# Substitutions in a nanobody against a Thermoprotei CRM domain

The nanobody covered a helical face near the N-terminus of a CRM domain-containing protein from Thermoprotei, together with a neighboring loop and strands. This surface mixes exposed hydrophobic side chains with many charged ones.

Target sequence: MSSEKEFRRKLERRDVNRIMSTEKAVIRIGVKGLTEGLLNEIKRQLNARGVIKIRVLKSVREKITEEDLKEFLRKINARIISRRGYVYLVAKT

Starting nanobody: EVQLVESGGGLVQAGESLRLSCAASGSIAYAWNVGWYRQPPGKQREGVAAITYGGSTLYAESVKGRFAISKANAKNTVYLQMNSLRPEDTAVYYCKVRWGLRDYWGQGTQVTVSS

A model of the two together, with the target as the first chain:
Amino acid sequence: MSSEKEFRRKLERRDVNRIMSTEKAVIRIGVKGLTEGLLNEIKRQLNARGVIKIRVLKSVREKITEEDLKEFLRKINARIISRRGYVYLVAKT
Amino acid sequence: EVQLVESGGGLVQAGESLRLSCAASGSIAYAWNVGWYRQPPGKQREGVAAITYGGSTLYAESVKGRFAISKANAKNTVYLQMNSLRPEDTAVYYCKVRWGLRDYWGQGTQVTVSS
Repeated sequence: MSSEKEFRRKLERRDVNRIMSTEKAVIRIGVKGLTEGLLNEIKRQLNARGVIKIRVLKSVREKITEEDLKEFLRKINARIISRRGYVYLVAKT
Repeated sequence: EVQLVESGGGLVQAGESLRLSCAASGSIAYAWNVGWYRQPPGKQREGVAAITYGGSTLYAESVKGRFAISKANAKNTVYLQMNSLRPEDTAVYYCKVRWGLRDYWGQGTQVTVSS
């Protein structure tokens, strides 16, 4: 097995675990839903940070599916890379 | 777009130290990770050291205790302190930054350790 490949896999696992264990999401999705304004804010945060945490608030969890969020994020070249409940780790592709 | 330039390589004797630097054209404060990889002559490239998103470090077993990775976000620079160098550390050393899901690589710097 390639030493580089195994090293990179360990690195990604640690990064995801660390980021998902942090205290706060950068973006919260609430009753206003998946608006153009929210998309622009997510784009701005990803351009600055490369990867962010997004939380879908309890009030809209049944209204906004993971698939809805994937389609929304695809518009700005972003992808969900991990999920814990209704917290999503999102990265710029 | 991130551009990376390595420096600090050269020829040294076994047991000596070198410090590699990697200057980035963009901010590394929010890089997912930063790290050093090396390609020894005639061998596949291998991971050497990395700093994770949260600031923890990962080292190849062959360099633990001898090499130390660090970064200075204010200077957009990643460092590799290499102590107690051995001939088997001879390689082209590459800096890499992961931003989002993209990897950016430097051109490499040659480190040659003579016995």

All structures and binding outcomes here were predicted by computer, and none was measured. Numbering is sequential along each chain, without an antibody scheme. Each trial was built on and compared with the current lead, initially the starting nanobody.

## Trial 1: Y53F + W99I

Y53F + W99I came out behind in the prediction. In CDR2, F53 kept the tyrosine's contacts with target D15 and I19 and added E23 and V51. In CDR3, W99 had rested against target N47 through G50, whereas I99 found no stable partner. Losing that broad aromatic surface was the likelier cost, though neither substitution was tested alone.

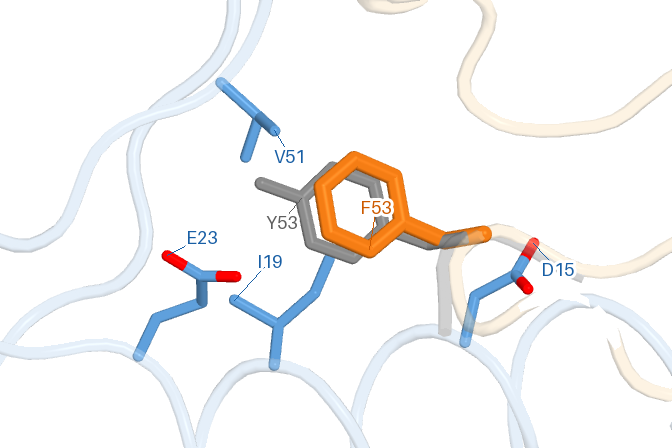
Y53F near target D15, I19, E23 and V51, with the old side chain gray, the new one orange and target residues blue. Here and below, any dashes link polar atoms that lie close in one sampled model; some don't hold up in repeat predictions, and the text doesn't count them.

## Trial 2: Y30G + N33S

The CDR1 pair Y30G + N33S was expected to enhance affinity greatly. Y30 had leaned on target R49, while G30 formed a backbone-to-backbone hydrogen bond with target G50. N33 had contacted target L11 and hydrogen-bonded to D15, but S33 only grazed L11. Binder T52 now bonded to D15, and binder W32 reached target V51.

Smaller residues may have let CDR1 settle closer, although their individual contributions were unresolved. This design became the current lead.

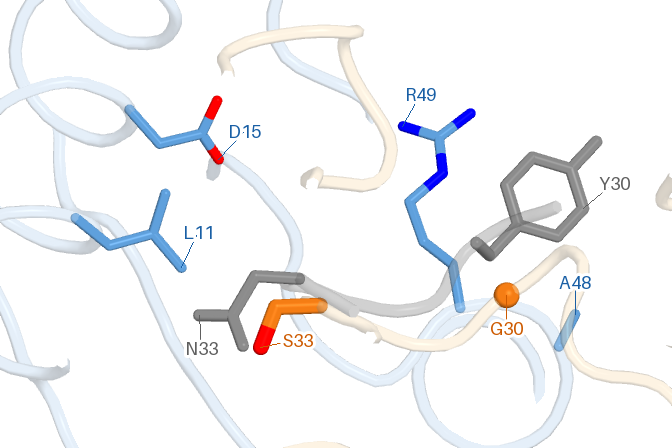
Y30G + N33S with target L11, D15, A48 and R49.

## Trial 3: A50S + T57S

The calculation strongly disfavored A50S + T57S in CDR2, and no reliable binding arrangement emerged. A50 had touched target F7 and L11, a greasy patch that may accommodate a hydroxyl poorly. T57 had bonded to target R14 through its backbone, which serine retains, so any harm there was probably indirect.

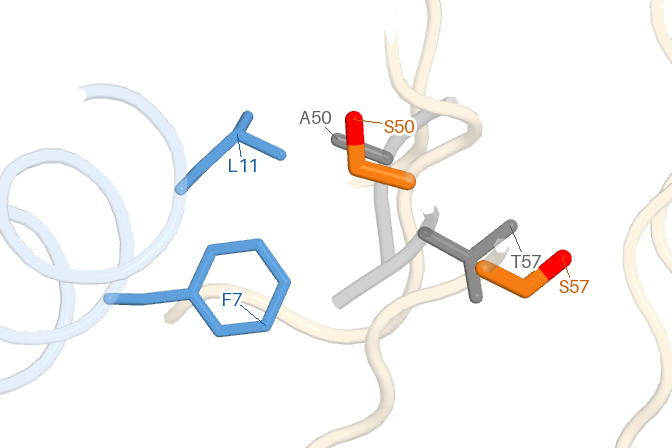
A50S + T57S beside target F7 and L11.

## Trial 4: G30T + R98Y

G30T + R98Y fell far behind in the prediction, leaving the nanobody's placement uncertain. Threonine could have restricted the CDR1 backbone that bonded to target G50. In CDR3, R98 had formed a salt bridge with target E12 despite lying against the like-charged R8, and neutral tyrosine could not replace that pairing. Either change might have been responsible.

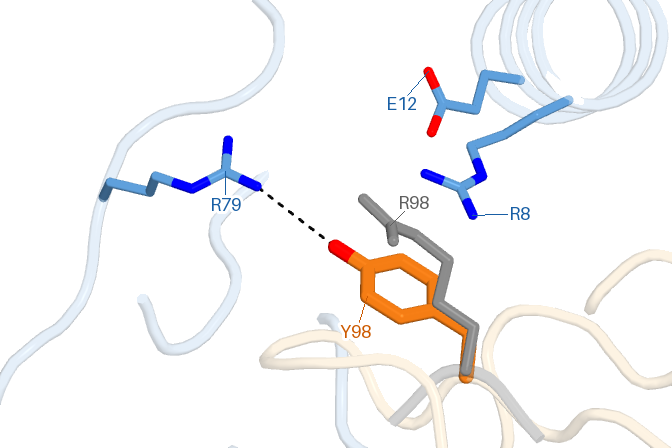
R98Y with target R8, E12 and R79.

## Trial 5: S56E + L101M

S56E + L101M was expected to reduce affinity sharply. In CDR2, S56 had hydrogen-bonded to target D15 and R18, while E56 formed a salt bridge with R14 instead. In CDR3, M101 kept leucine's contacts with target R79, I81 and A91, but lost T93 and the backbone hydrogen bond to K92.

The bonds from binder G30 to target G50 and binder T52 to target D15 also disappeared. The new salt bridge apparently could not offset these scattered losses.

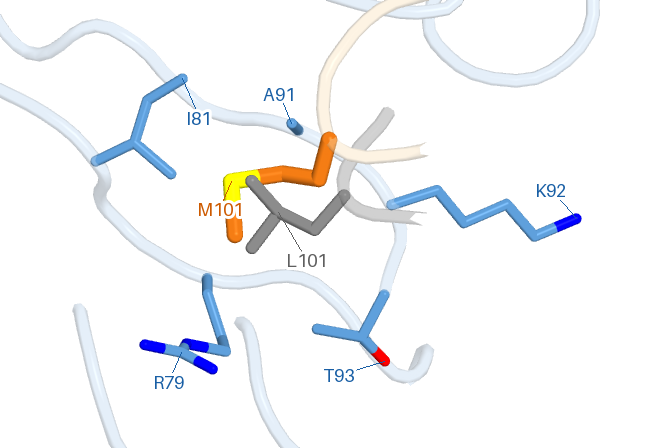
L101M among target R79, I81, A91, K92 and T93.

## Trial 6: L58N

L58N in CDR2 came out far ahead in the prediction. Leucine had lain against target F7, K10 and L11. Asparagine gave up K10, kept the other contacts and added a hydrogen bond to the F7 backbone. Binder W99 also gained contact with target R49.

A similarly sized amide could apparently cover the hydrophobic patch while satisfying a backbone group beside it. L58N joined Y30G + N33S in the current lead.

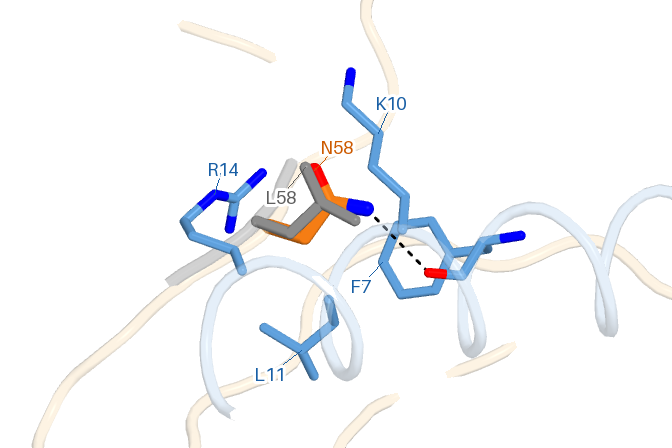
L58N near target F7, K10, L11 and R14.

## Trial 7: L101I

L101I was heavily disfavored by the calculation. Leucine had contacted target I81, A91 and T93 and made a backbone hydrogen bond with K92. Isoleucine retained only T93, and binder N58 lost its bond to target F7. Since the two side chains are isomers, shape was the likely issue: branching nearer the backbone may have kept CDR3 from seating against the strands.

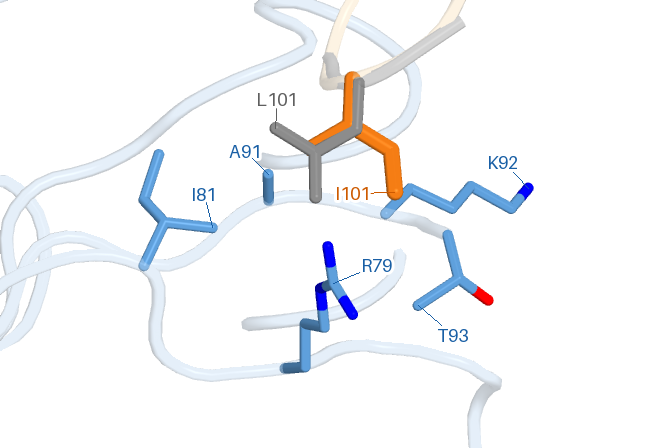
L101I with target R79, I81, A91, K92 and T93.

## Trial 8: G30D + L101S

A large drop in affinity was expected for G30D + L101S, which yielded no dependable complex. Aspartate added bulk and charge where the CDR1 backbone had approached target G50. Serine removed the hydrophobic reach toward target I81 and A91. Both were plausible liabilities, and the trial could not separate them.

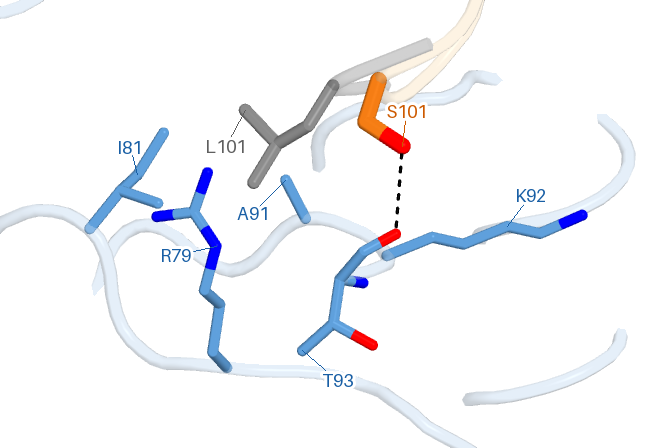
L101S facing target R79, I81, A91, K92 and T93.

## Trial 9: T52I

T52I in CDR2 finished far behind in the prediction, without a trustworthy docking position. Threonine had touched target L11 and D15 and hydrogen-bonded to D15. Isoleucine kept the branched shape but replaced the hydroxyl with a larger nonpolar group, probably a poor neighbor for a carboxylate.

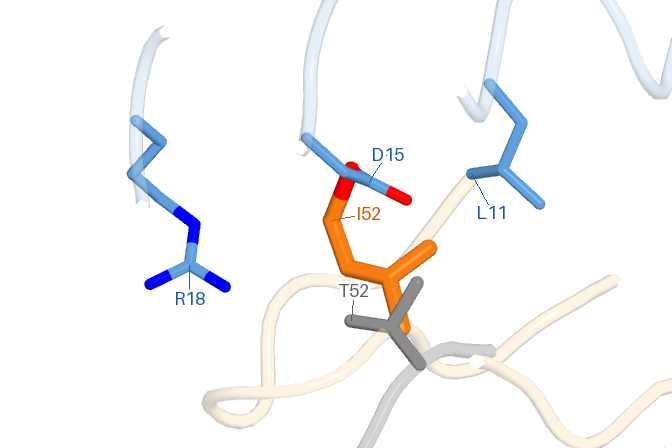
T52I beside target L11, D15 and R18.

## Trial 10: T52P

The calculation also strongly disfavored T52P, again leaving the binding mode unresolved. Proline offered no hydrogen-bond donor to target D15 and could have distorted CDR2. Together with T52I, this suggested that the threonine hydroxyl mattered.

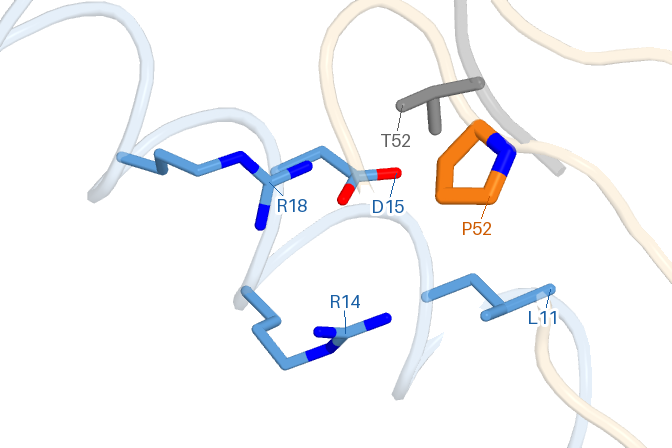
T52P near target L11, R14, D15 and R18.

## Trial 11: Y59N

Y59N in CDR2 was expected to reduce affinity substantially. Both residues merely brushed target F7, so direct contacts did not explain the result. Binder W32 and S56, however, lost their hydrogen bonds to target D15. The aromatic ring may have supported the nanobody's own binding surface.

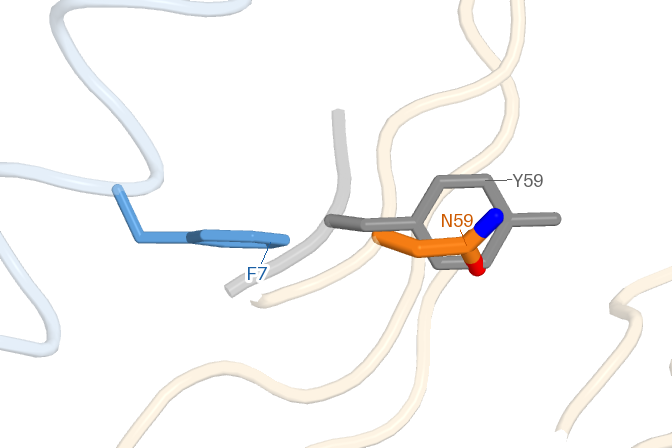
Y59N with target F7.

## Trial 12: Y53Q

Y53Q left predicted affinity about unchanged. In the current lead, Y53 contacted target I19, E23 and R49 and hydrogen-bonded to E23. Glutamine replaced all this with a hydrogen bond to R49, while binder W99 lost its contacts with target A48 through G50. The tie suggested some tolerance at this edge, and Y53 was kept.

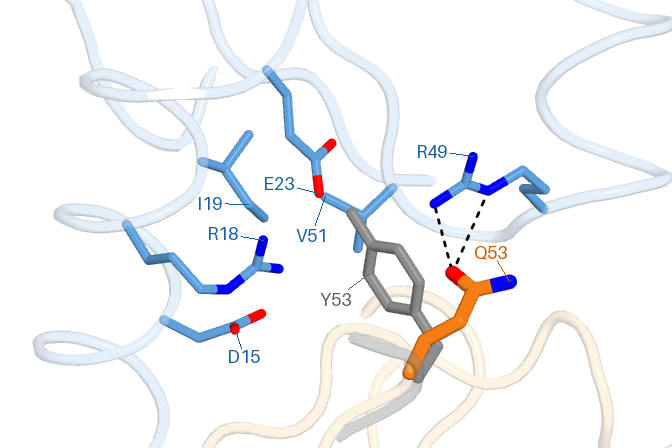
Y53Q with target D15, R18, I19, E23, R49 and V51.

## Trial 13: Y59F

The calculation had no real preference between Y59F and the current lead. Phenylalanine skimmed target F7 just as tyrosine had. Set beside Y59N, this implied that the ring mattered and its hydroxyl was dispensable. The lead retained Y59.

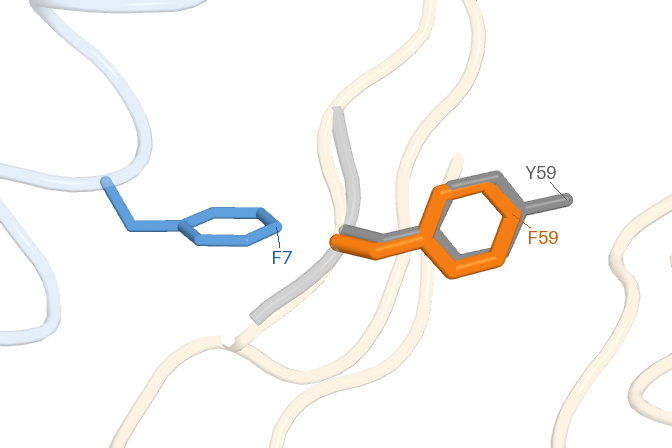
Y59F next to target F7.

## Trial 14: L101E + R102P

L101E + R102P in CDR3 trailed far behind in the prediction and could not be placed with confidence. Glutamate brought charge to the position facing hydrophobic target I81 and A91. R102 had hardly reached target T93, but proline could have bent the backbone next to the bond between binder L101 and target K92.

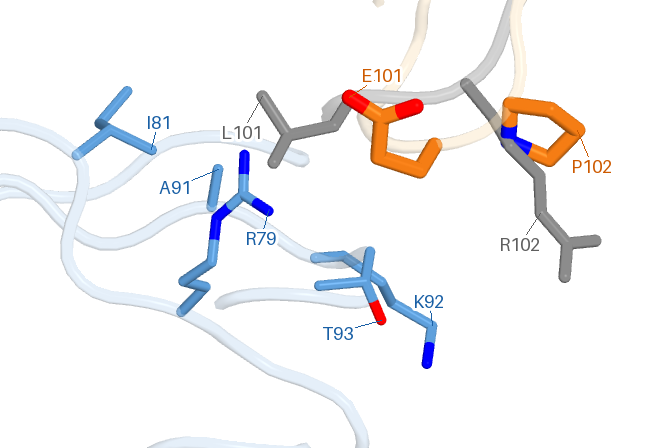
L101E + R102P laid onto the earlier design's pose, with target R79, I81, A91, K92 and T93.

## Trial 15: Y53H + S56P

Y53H + S56P came out roughly level in the prediction. H53 gave up target I19 and E23, but hydrogen-bonded to R49 and, through its backbone, to R18. P56 exchanged serine's bond to target D15 for contact with R14. Elsewhere, binder R45 gained a backbone bond with target E4, while binder N58 lost its hold on target F7. Gains and losses seemed to balance, and the pair was not carried forward.

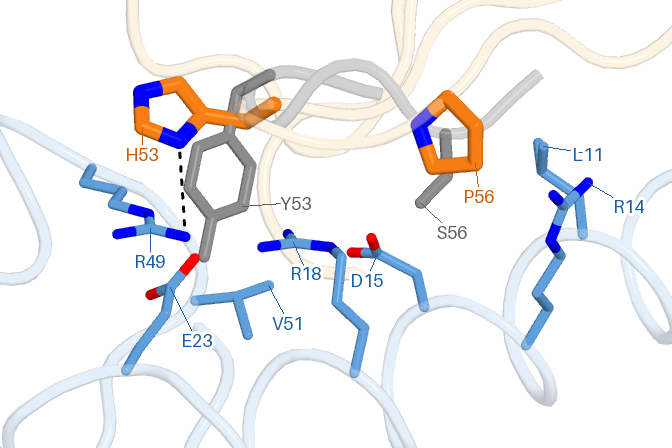
Y53H + S56P with target L11, R14, D15, R18, E23, R49 and V51.

## Trial 16: W32Y + G100F

W32Y + G100F was expected to reduce affinity greatly, and no convincing complex was obtained. In CDR1, W32 had spanned target E12, V16, V51 and I81 while hydrogen-bonding to D15, a combination tyrosine might not reproduce. In CDR3, G100 had passed lightly over target G50, V51, A91 and K92, where a phenyl ring may not have fitted.

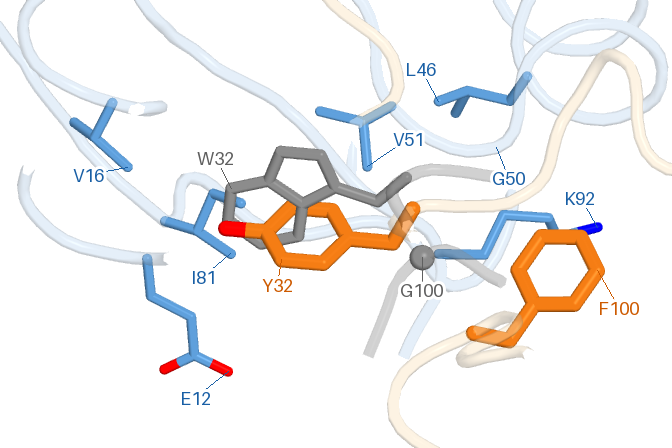
W32Y + G100F among target E12, V16, L46, G50, V51, I81 and K92.

## What this target wants from a binder

The best design carried Y30G + N33S + L58N. It came out far ahead of the start in the prediction, with a confidently modelled interface.

Final nanobody: EVQLVESGGGLVQAGESLRLSCAASGSIAGAWSVGWYRQPPGKQREGVAAITYGGSTNYAESVKGRFAISKANAKNTVYLQMNSLRPEDTAVYYCKVRWGLRDYWGQGTQVTVSS

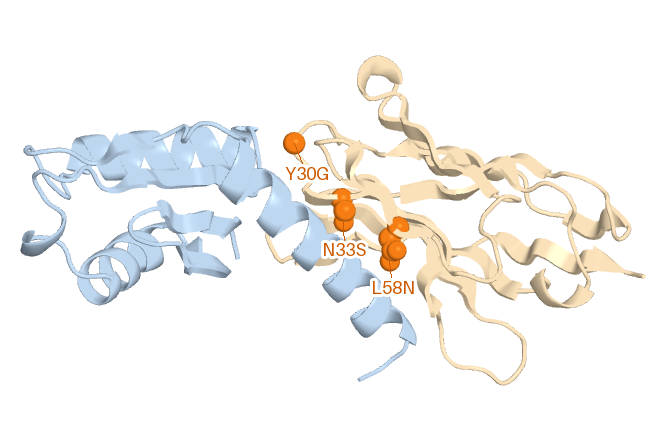
The final complex, with the target pale blue, the binder pale orange and side chains differing from the start as orange spheres.

Along the target helix, the predictions favored a small hydroxyl residue at binder position 52 to bond with target D15, and an amide at 58 to reach the F7 backbone. At the strands they favored leucine at 101, with even isoleucine a poor replacement. Binder position 59 appeared to need an aromatic ring, while 53 tolerated polar alternatives.

Evidence from paired substitutions was less specific. It supported keeping the binder's small G30 and S33 in CDR1, W32 between helix and strands, A50 against target F7, R98 paired with target E12, and W99 followed by G100 at the target loop. Framework Y37, R45 and W105 met target E4 but were never varied.

The predictions argued against removing the hydroxyl at binder position 52, losing the ring at 59 or reshaping L101 and, more tentatively, against adding bulk at 30 or 100.